Antibody Fv variants against a bacterial heavy metal-associated domain protein

Target, a bacterial heavy metal-associated domain protein: MMEKVLEIEGMTCAHCVARVKSALEGVAGVTSAEVDLESGTAKLHLQAAVTDDVLEGAVEDAGYEIV

Starting Fv, numbered sequentially along each chain: VH: QVQLVQSGAEVKKPGASVKVSCKASGYTSTGPAMNWVRQAPGQGLEWMGWIYPKSGLTNYAQKVQGRVTMTADTSTSTAYMDLRSLRSDDTAVYYCARGLPEEEIYGMAVWGQGTTVTVSS VL: DIVMTQTPLSLSVTPGQPASISCKSSQSVLTSGGNALLYWYLQKPGQPPQLLIYKGSNRFSGVPDRFSGSGSGTDFTLKISRVEAEDVGIYYCMQRRGGTRTFGQGTKVEIK

The predicted pose of the binder on its target:
């Protein structure tokens, strides 16, 4: 199982965490996303390769940005 | 190939509820938010909220907060929008709309055909 | 909420002539990475809206190249280089910055 860590700008509360997690876990190839508010990161567990553009789009759709 | 097909027209009285369905087909992922948008006769488009079908997480527009519930059933690829305590100014065409993440397009790329809801005494 | 203001609200165009629609947002819809979270839709009479332009300037699949989007930050423009009869309808801009969506009031385009 592959892992990837993203830095997420704009998360300020627990609602932000839930939105980012929901968006990322909806991406084909992502099995789970562990989102940490204090560090501003999301750790992804991947079952297939996923392009950075797809991940960026998903995070933007929820209202946030990858740094 | 990607389609959103909505349930049929509804006529309701003030104070009742309506539940509109939106069935998705042709998608290769569960992923993007399903949006709900309404349009009163002769008026512009008004976003009502979205749901992430896999998690069930929702975000509602402030104007409908408290009266709307959005749900999804991933086993049938169907999203639902339930609007309660209907008023005459809820008369509108209701649309579901969703992105195309496979084309890296988010927002509202694919729209359902619309469901007319008429609220009258 | 970010307010989207379209001008003009109505536009009557001689066939084959250009048309231009302005959309201004009350706040920037640009991400720090430079992506404009701004979309253009056309709603033809009796139809649901259809996507024309995503992320400010990208044409959606099947959209003719006479449609172009431009702008950044708070000021965006949709241009139709030569208006055809099939272009009649109501055009909306929409933003999705911050996880909510808001539409402009719409611009009705007619052939005269």

All structures and binding outcomes here were computed, not measured.

1. Swapping VH Tyr52 to Ile and VL Thr31 to Asn in the starting design was expected to hurt badly. Tyr52 had rested against target Ser22 and Ala23, and Thr31 against target Glu60 and Glu65. The mutant could not be placed reliably on the target. Ile may have covered those small helix residues less well than a ring, but neither swap was tested alone.

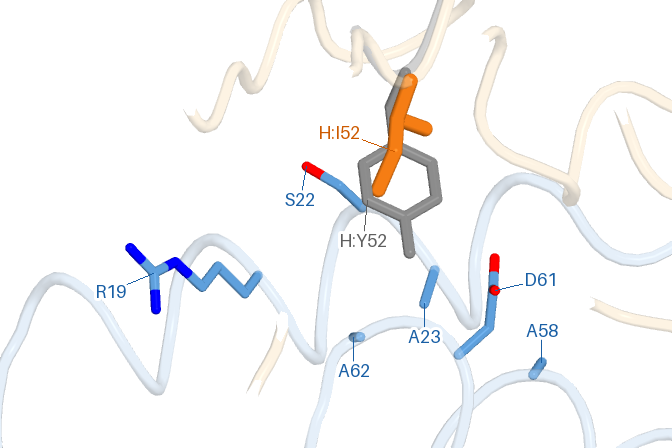
VH Tyr52 to Ile, laid onto the earlier pose, with the old side chain gray, the new one orange and target residues including Ser22 and Ala23 blue. The close-ups each come from a single predicted structure, whose polar contacts are dashed; the text follows the consensus of the predictions, so the two can differ.

2. With VH Ser29 to Asp, VL Ser32 to Asn and VL Asn35 to Val, the Fv was predicted to bind far worse. Ser29 had only grazed the target, whereas Ser32 had hydrogen-bonded to target Glu9 and Glu65, and Asn35 to target Glu56 and Glu60. No dependable pose emerged. One plausible cost was that the Val side chain cannot donate hydrogen bonds to carboxylates.

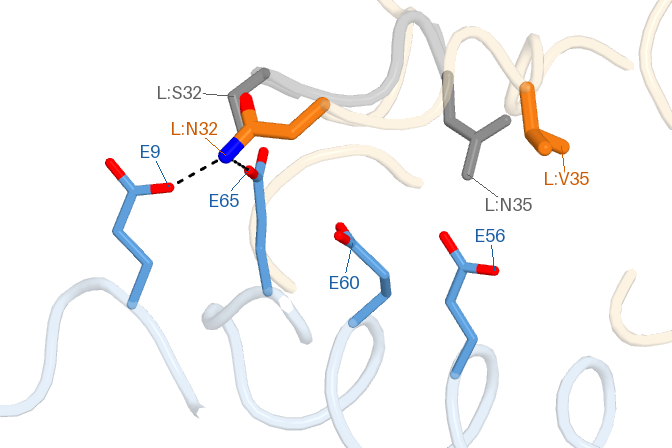
VL Ser32 to Asn and Asn35 to Val, with target Glu9, Glu56, Glu60 and Glu65.

3. VL Leu37 to Lys, Gly98 to Pro and Arg101 to Leu were together expected to hurt severely. Leu37 had leaned on target Glu60, Gly98 had brushed target Gly63, and Arg101 had held target Asp61 by both side chain and backbone. Leu could not replace that salt bridge, although the mutant's uncertain placement and its other swaps left the cause open.

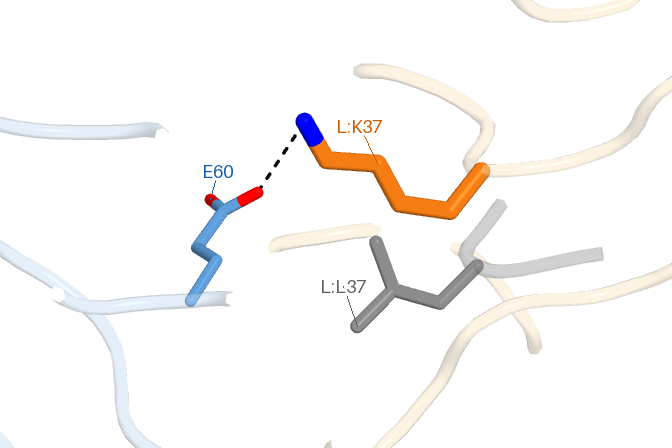
VL Leu37 to Lys, with target Glu60.

4. The mutant carrying VH Tyr52 to Asn and VL Arg96 to Asn was predicted to bind much worse. It gave up the ring against target Ser22 and Ala23 and the charge paired with target Glu60 and Asp61. Short, neutral Asn probably suited these roles poorly, but there was no trustworthy pose to check.

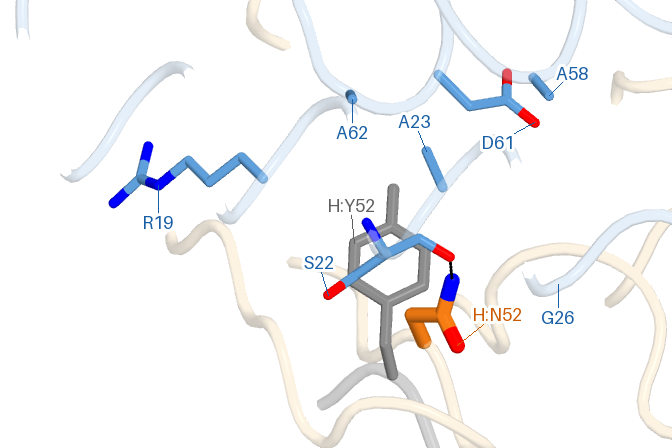
VH Tyr52 to Asn, with target residues including Ser22, Ala23 and Ala62.

5. Combining VH Gly31 to Ala, VH Gly107 to Asn and VL Arg101 to Lys was expected to hurt greatly. The backbones of Gly31 and Gly107 had hydrogen-bonded to target Gly26 and Asp61, respectively, and the new contacts could not be established. Added side chains may have crowded the loops, or Lys may have missed the geometry with which Arg gripped Asp61.

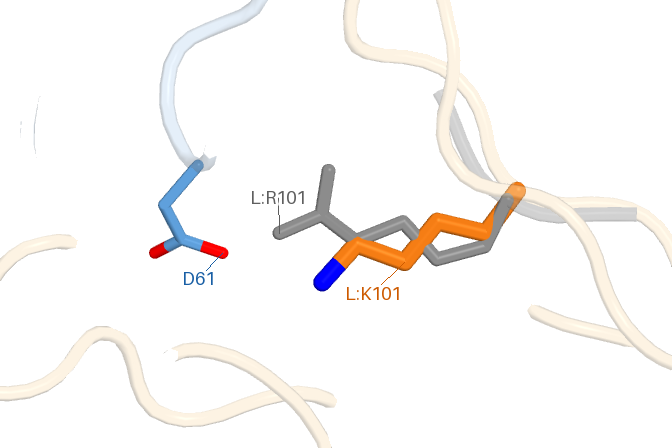
VL Arg101 to Lys, laid onto the earlier pose beside target Asp61.

6. On its own, VH Tyr106 to Ala gave a mutant predicted to bind far worse. Tyr106 had lain across target Gly57, Ala58 and Asp61 while hydrogen-bonding to the backbone of target Val54. With Ala, the model found no convincing arrangement. The small residues of this helix probably offered a shallow bed for a ring, which a methyl group could not fill.

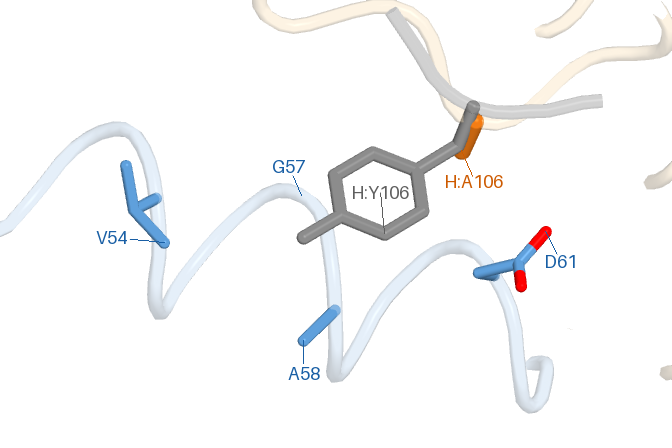
VH Tyr106 to Ala, laid onto the earlier pose with target Val54, Gly57, Ala58 and Asp61.

7. VH Glu104 to Gly, VL Leu30 to Thr and VL Gly33 to Arg were expected to help greatly, and this mutant became the running best. Gly104 removed a negative charge close to target Asp53, at the cost of packing against target Val54. Where Gly33 had made no lasting contact, Arg33 formed a salt bridge with target Glu56, lay against Ile66 and hydrogen-bonded to the Val67 backbone. VL position 30 stayed out of steady contact, and VL Ser32 lost its bonds to target Glu65. Better charge matching to an acidic surface likely explained the gain, though no swap was isolated.

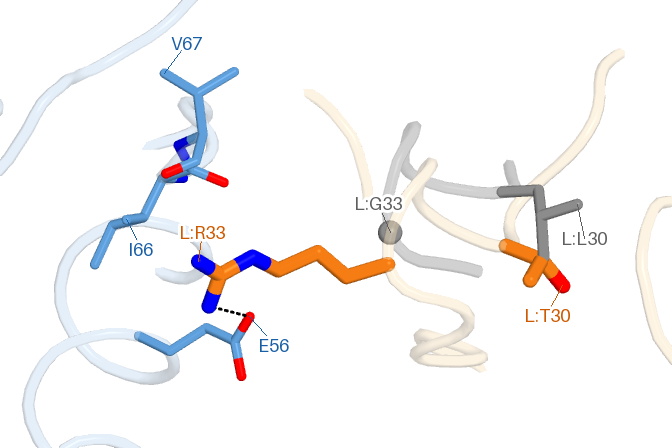
VL Gly33 to Arg and Leu30 to Thr, with target Glu56, Ile66 and Val67.

8. Adding VH Tyr106 to Ile and VL Arg97 to Val to the running best was expected to hurt. Ile106 touched target Val54 and Gly57 but lacked the tyrosine's hydrogen bond and its reach to Ala58 and Asp61. Val97 lost the salt bridge to target Glu65, and VH Trp50 left target Arg19. New hydrogen bonds from VH Tyr52 and VL Ser32 apparently did not compensate.

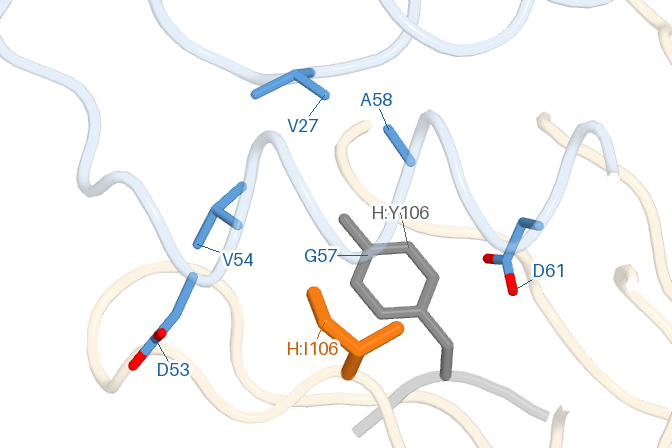
VH Tyr106 to Ile, with target residues including Val54, Gly57, Ala58 and Asp61.

9. After VH Asn59 to Val, VH Tyr106 to Ser and VL Thr31 to His, the Fv was predicted to bind much worse. Asn59 had hydrogen-bonded to target Arg19, and Thr31 had touched target Glu65. The mutant's position was unresolved. Losing the Tyr106 ring could have been enough, judging by mutant 6.

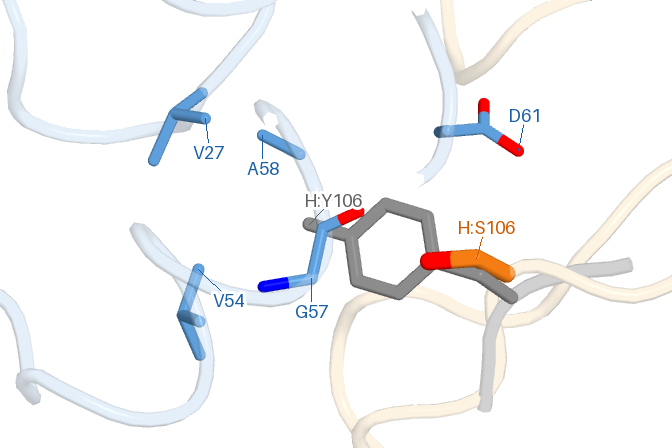
VH Tyr106 to Ser, laid onto the earlier pose near target Val54, Gly57, Ala58 and Asp61.

10. VH Asn59 to His, VL Leu37 to Ile and VL Arg97 to Lys were expected to make little difference, and were not kept. His59 stayed against target Arg19 without the hydrogen bond, Ile37 still met target Glu60, and Lys97 scarcely reached target Glu65. Hydrogen bonds gained by VH Gly31, VH Tyr52 and VL Ser32 may have balanced the losses.

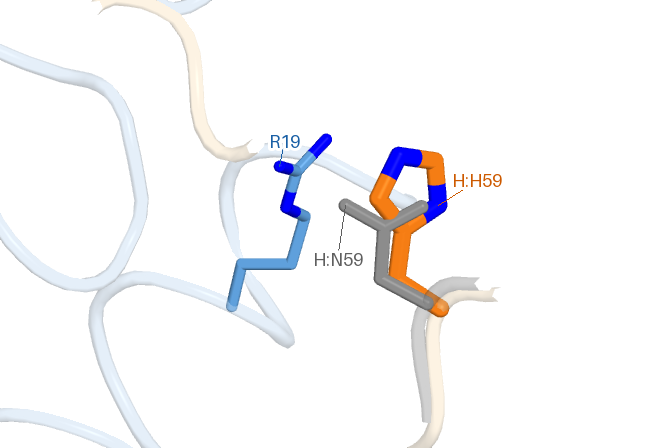
VH Asn59 to His, with target Arg19.

11. The single swap VL Arg96 to Lys was expected to help, and it joined the running best. Arg had bridged target Glu60 and Asp61, whereas Lys paired only with Asp61. VL Ser32 regained its hydrogen bonds to target Glu65, while VL Arg33 let go of target Ile66 and Val67, and VH Tyr52 lost its bond to target Ala62. A slimmer cation may have let the loops settle, but these mixed changes did not clearly explain the gain.

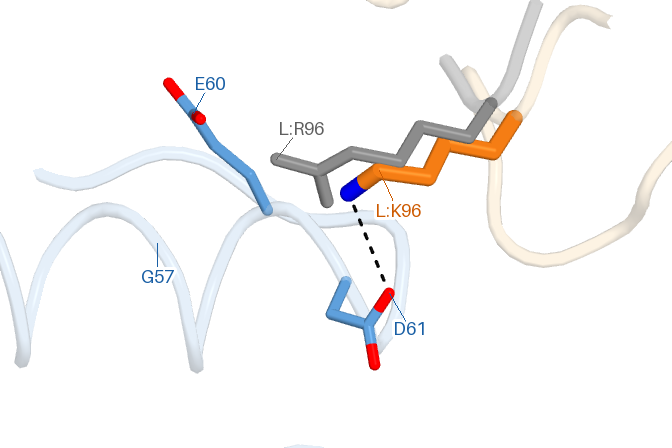
VL Arg96 to Lys, with target Gly57, Glu60 and Asp61.

12. A mutant with VH Gly31 to Asn, VH Leu57 to His and VL Asn35 to Gly was predicted to bind far worse. It adopted a different pose, with His57 meeting target Glu7 instead of the Ala18, Arg19 and Ser22 patch that Leu had covered. Gly35 lost the hydrogen bonds to target Glu56 and Glu60, and Asn31 found no stable partner. Loosening both helix contacts at once may have let the Fv move.

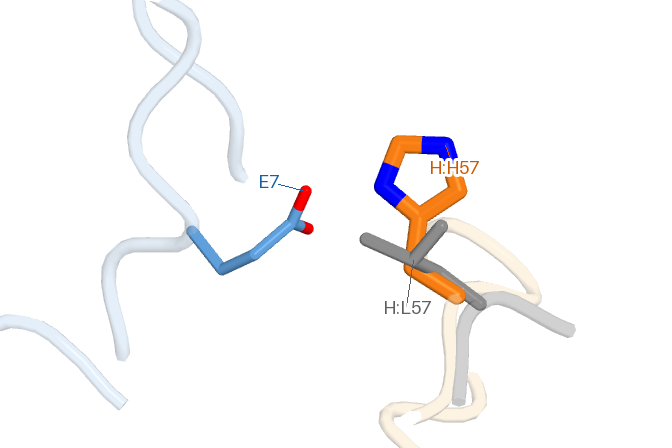
VH Leu57 to His beside target Glu7, with the old binder laid onto the new pose.

13. With VH Leu57 to Val and VL Arg97 to Lys, the Fv was predicted to bind better and became the running best. Val57 kept target Ala18 and Arg19 but released Ser22, and Lys97 traded the salt bridge with target Glu65 for a glancing touch. The VH Thr58 backbone gained a hydrogen bond to target Arg19, VH Trp50 reached target Ala62, and VL Arg33 bonded to the target Ile66 backbone. Shorter Val perhaps let its loop sit closer, though the credit belonged to the pair.

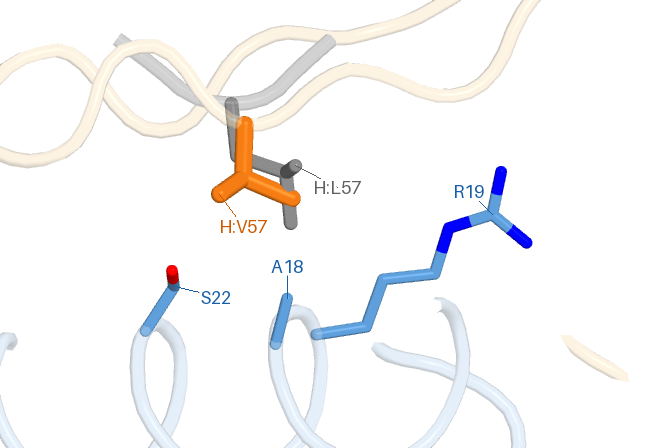
VH Leu57 to Val, with target Ala18, Arg19 and Ser22.

14. VL Gly99 to Asn alone was expected to hurt badly. Gly had skimmed target Asp61, Ala62 and Gly63, and Asn made only faint contact with target Arg19 and Gly63. Meanwhile, VL Lys96 lost its salt bridge to Asp61 and VH Thr58 its bond to Arg19. The loop may have needed glycine's small size or backbone freedom.

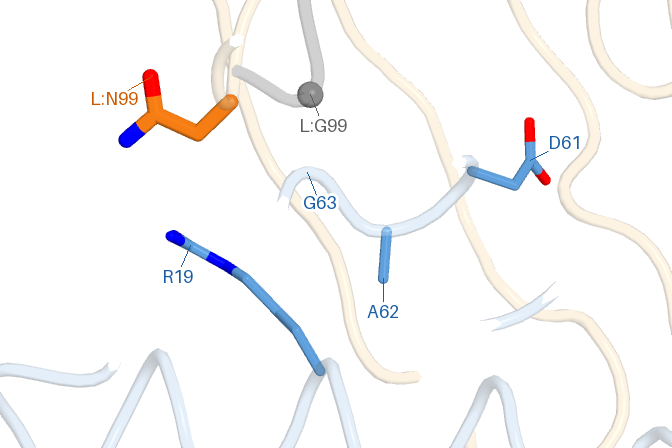
VL Gly99 to Asn, with target Arg19, Asp61, Ala62 and Gly63.

15. Pairing VL Thr31 to Tyr with VL Arg33 to Asn gave an Fv predicted to bind much worse. Tyr31 still met target Glu60 and Glu65. Asn33 hydrogen-bonded to target Glu56 and Glu60, replacing Arg's salt bridge to Glu56 and bond to the Ile66 backbone. The pose shifted, bringing VL Lys55 to Glu60 but undoing the gains of VH Trp50 and Thr58. Either the lost charge or the added bulk could have been responsible.

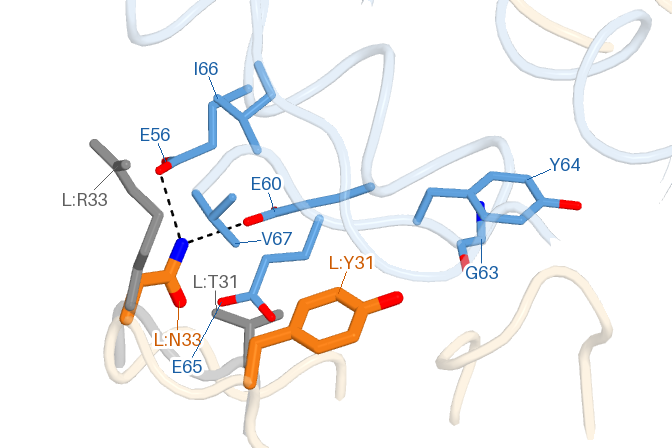
VL Arg33 to Asn and Thr31 to Tyr, with target residues including Glu56, Glu60, Glu65 and Ile66.

16. Swapping VL Gly98 to Leu left predicted binding about the same, so the running best stood. Both residues only brushed target Gly63, suggesting room for a side chain but little for it to grip.

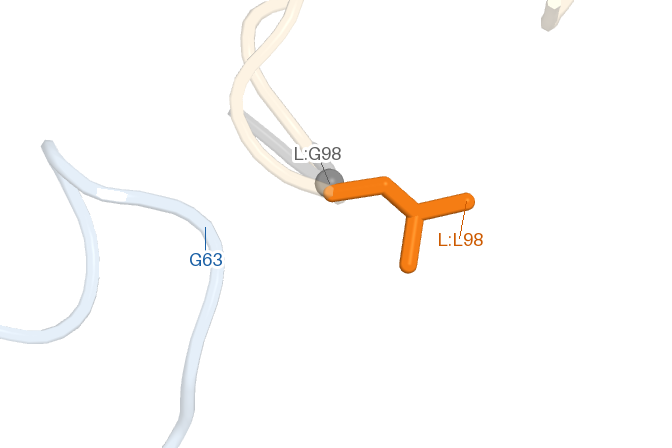
VL Gly98 to Leu, with target Gly63.

17. VH Gly31 to Ser together with VH Tyr106 to Ile was expected to hurt. Ser31 turned a light touch on target Gly26 into a hydrogen bond between backbones, but Ile106 kept no consistent target contact. As in mutant 8, a branched hydrophobic side chain seemed a poor substitute for the ring and hydroxyl.

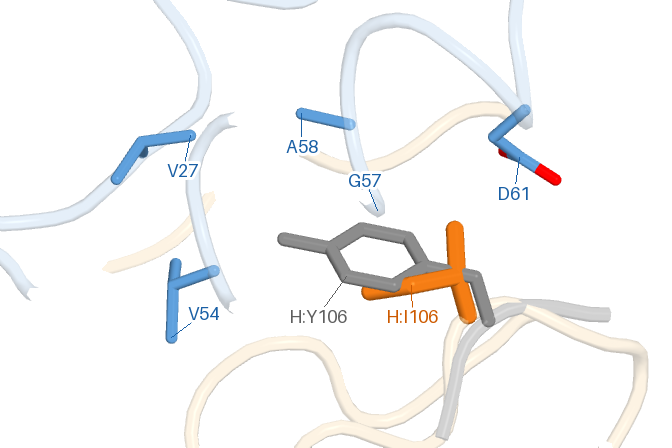
VH Tyr106 to Ile, with target Val27, Val54, Gly57, Ala58 and Asp61.

18. The mutant with VH Val57 to Ile, VL Lys96 to Leu and VL Gly99 to Leu was predicted to bind worse. Ile57 added contact with target Ser22, and Leu99 settled against target Gly63 and Tyr64. However, Leu96 could not pair with target Asp61, and VL Arg101 also lost its salt bridge there. Extra packing and new VH backbone bonds to Asp61 apparently did not make up for those charge pairs.

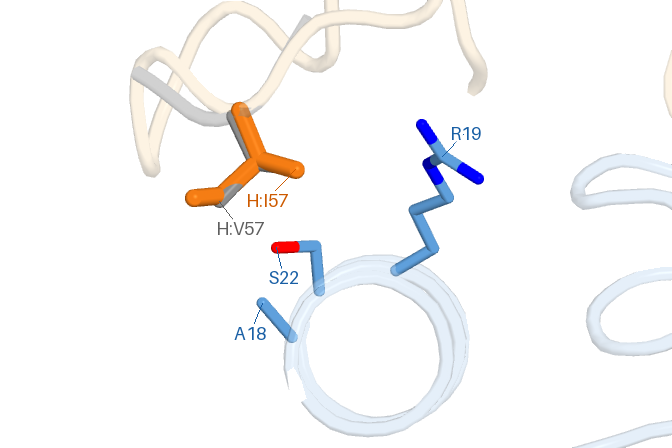
VH Val57 to Ile, with target Ala18, Arg19 and Ser22.

Mutant 13 was the best overall, predicted to bind far better than the start, with a confidently modelled interface. It carried VH Leu57 to Val and Glu104 to Gly, plus VL Leu30 to Thr, Gly33 to Arg, Arg96 to Lys and Arg97 to Lys.

Final Fv: VH: QVQLVQSGAEVKKPGASVKVSCKASGYTSTGPAMNWVRQAPGQGLEWMGWIYPKSGVTNYAQKVQGRVTMTADTSTSTAYMDLRSLRSDDTAVYYCARGLPEEGIYGMAVWGQGTTVTVSS VL: DIVMTQTPLSLSVTPGQPASISCKSSQSVTTSRGNALLYWYLQKPGQPPQLLIYKGSNRFSGVPDRFSGSGSGTDFTLKISRVEAEDVGIYYCMQKKGGTRTFGQGTKVEIK

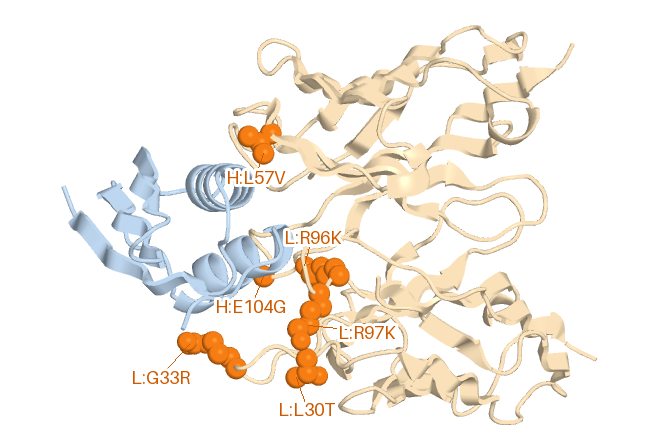
The final complex, with the target pale blue, the binder pale orange and side chains that differ from the start as orange spheres.

The predictions favored positive charges and hydrogen-bond donors facing the target's acidic Glu56, Glu60, Asp61 and Glu65. VL Arg33, Lys96 and Arg101 supplied the salt bridges, VL Ser32 and Asn35 added hydrogen bonds, and VL Thr31 and Leu37 packed alongside. On VH, they favored Tyr106 across target Gly57 and Ala58. Target Ala18, Arg19, Ser22 and Ala23 were covered by aromatic VH Trp50 and Tyr52 and compact VH Val57, with hydrogen bonds from VH Ser55 and the Thr58 backbone.

The clearest preferences, from single swaps, were for Tyr at VH 106, Lys over Arg at VL 96 and Gly at VL 99, while VL 98 tolerated Leu. With less certainty, because those swaps came in groups, the predictions favored avoiding an acidic residue near target Asp53, replacements for VH Tyr52 or VL Asn35, and neutral side chains in place of the cations at target Glu56 and Asp61.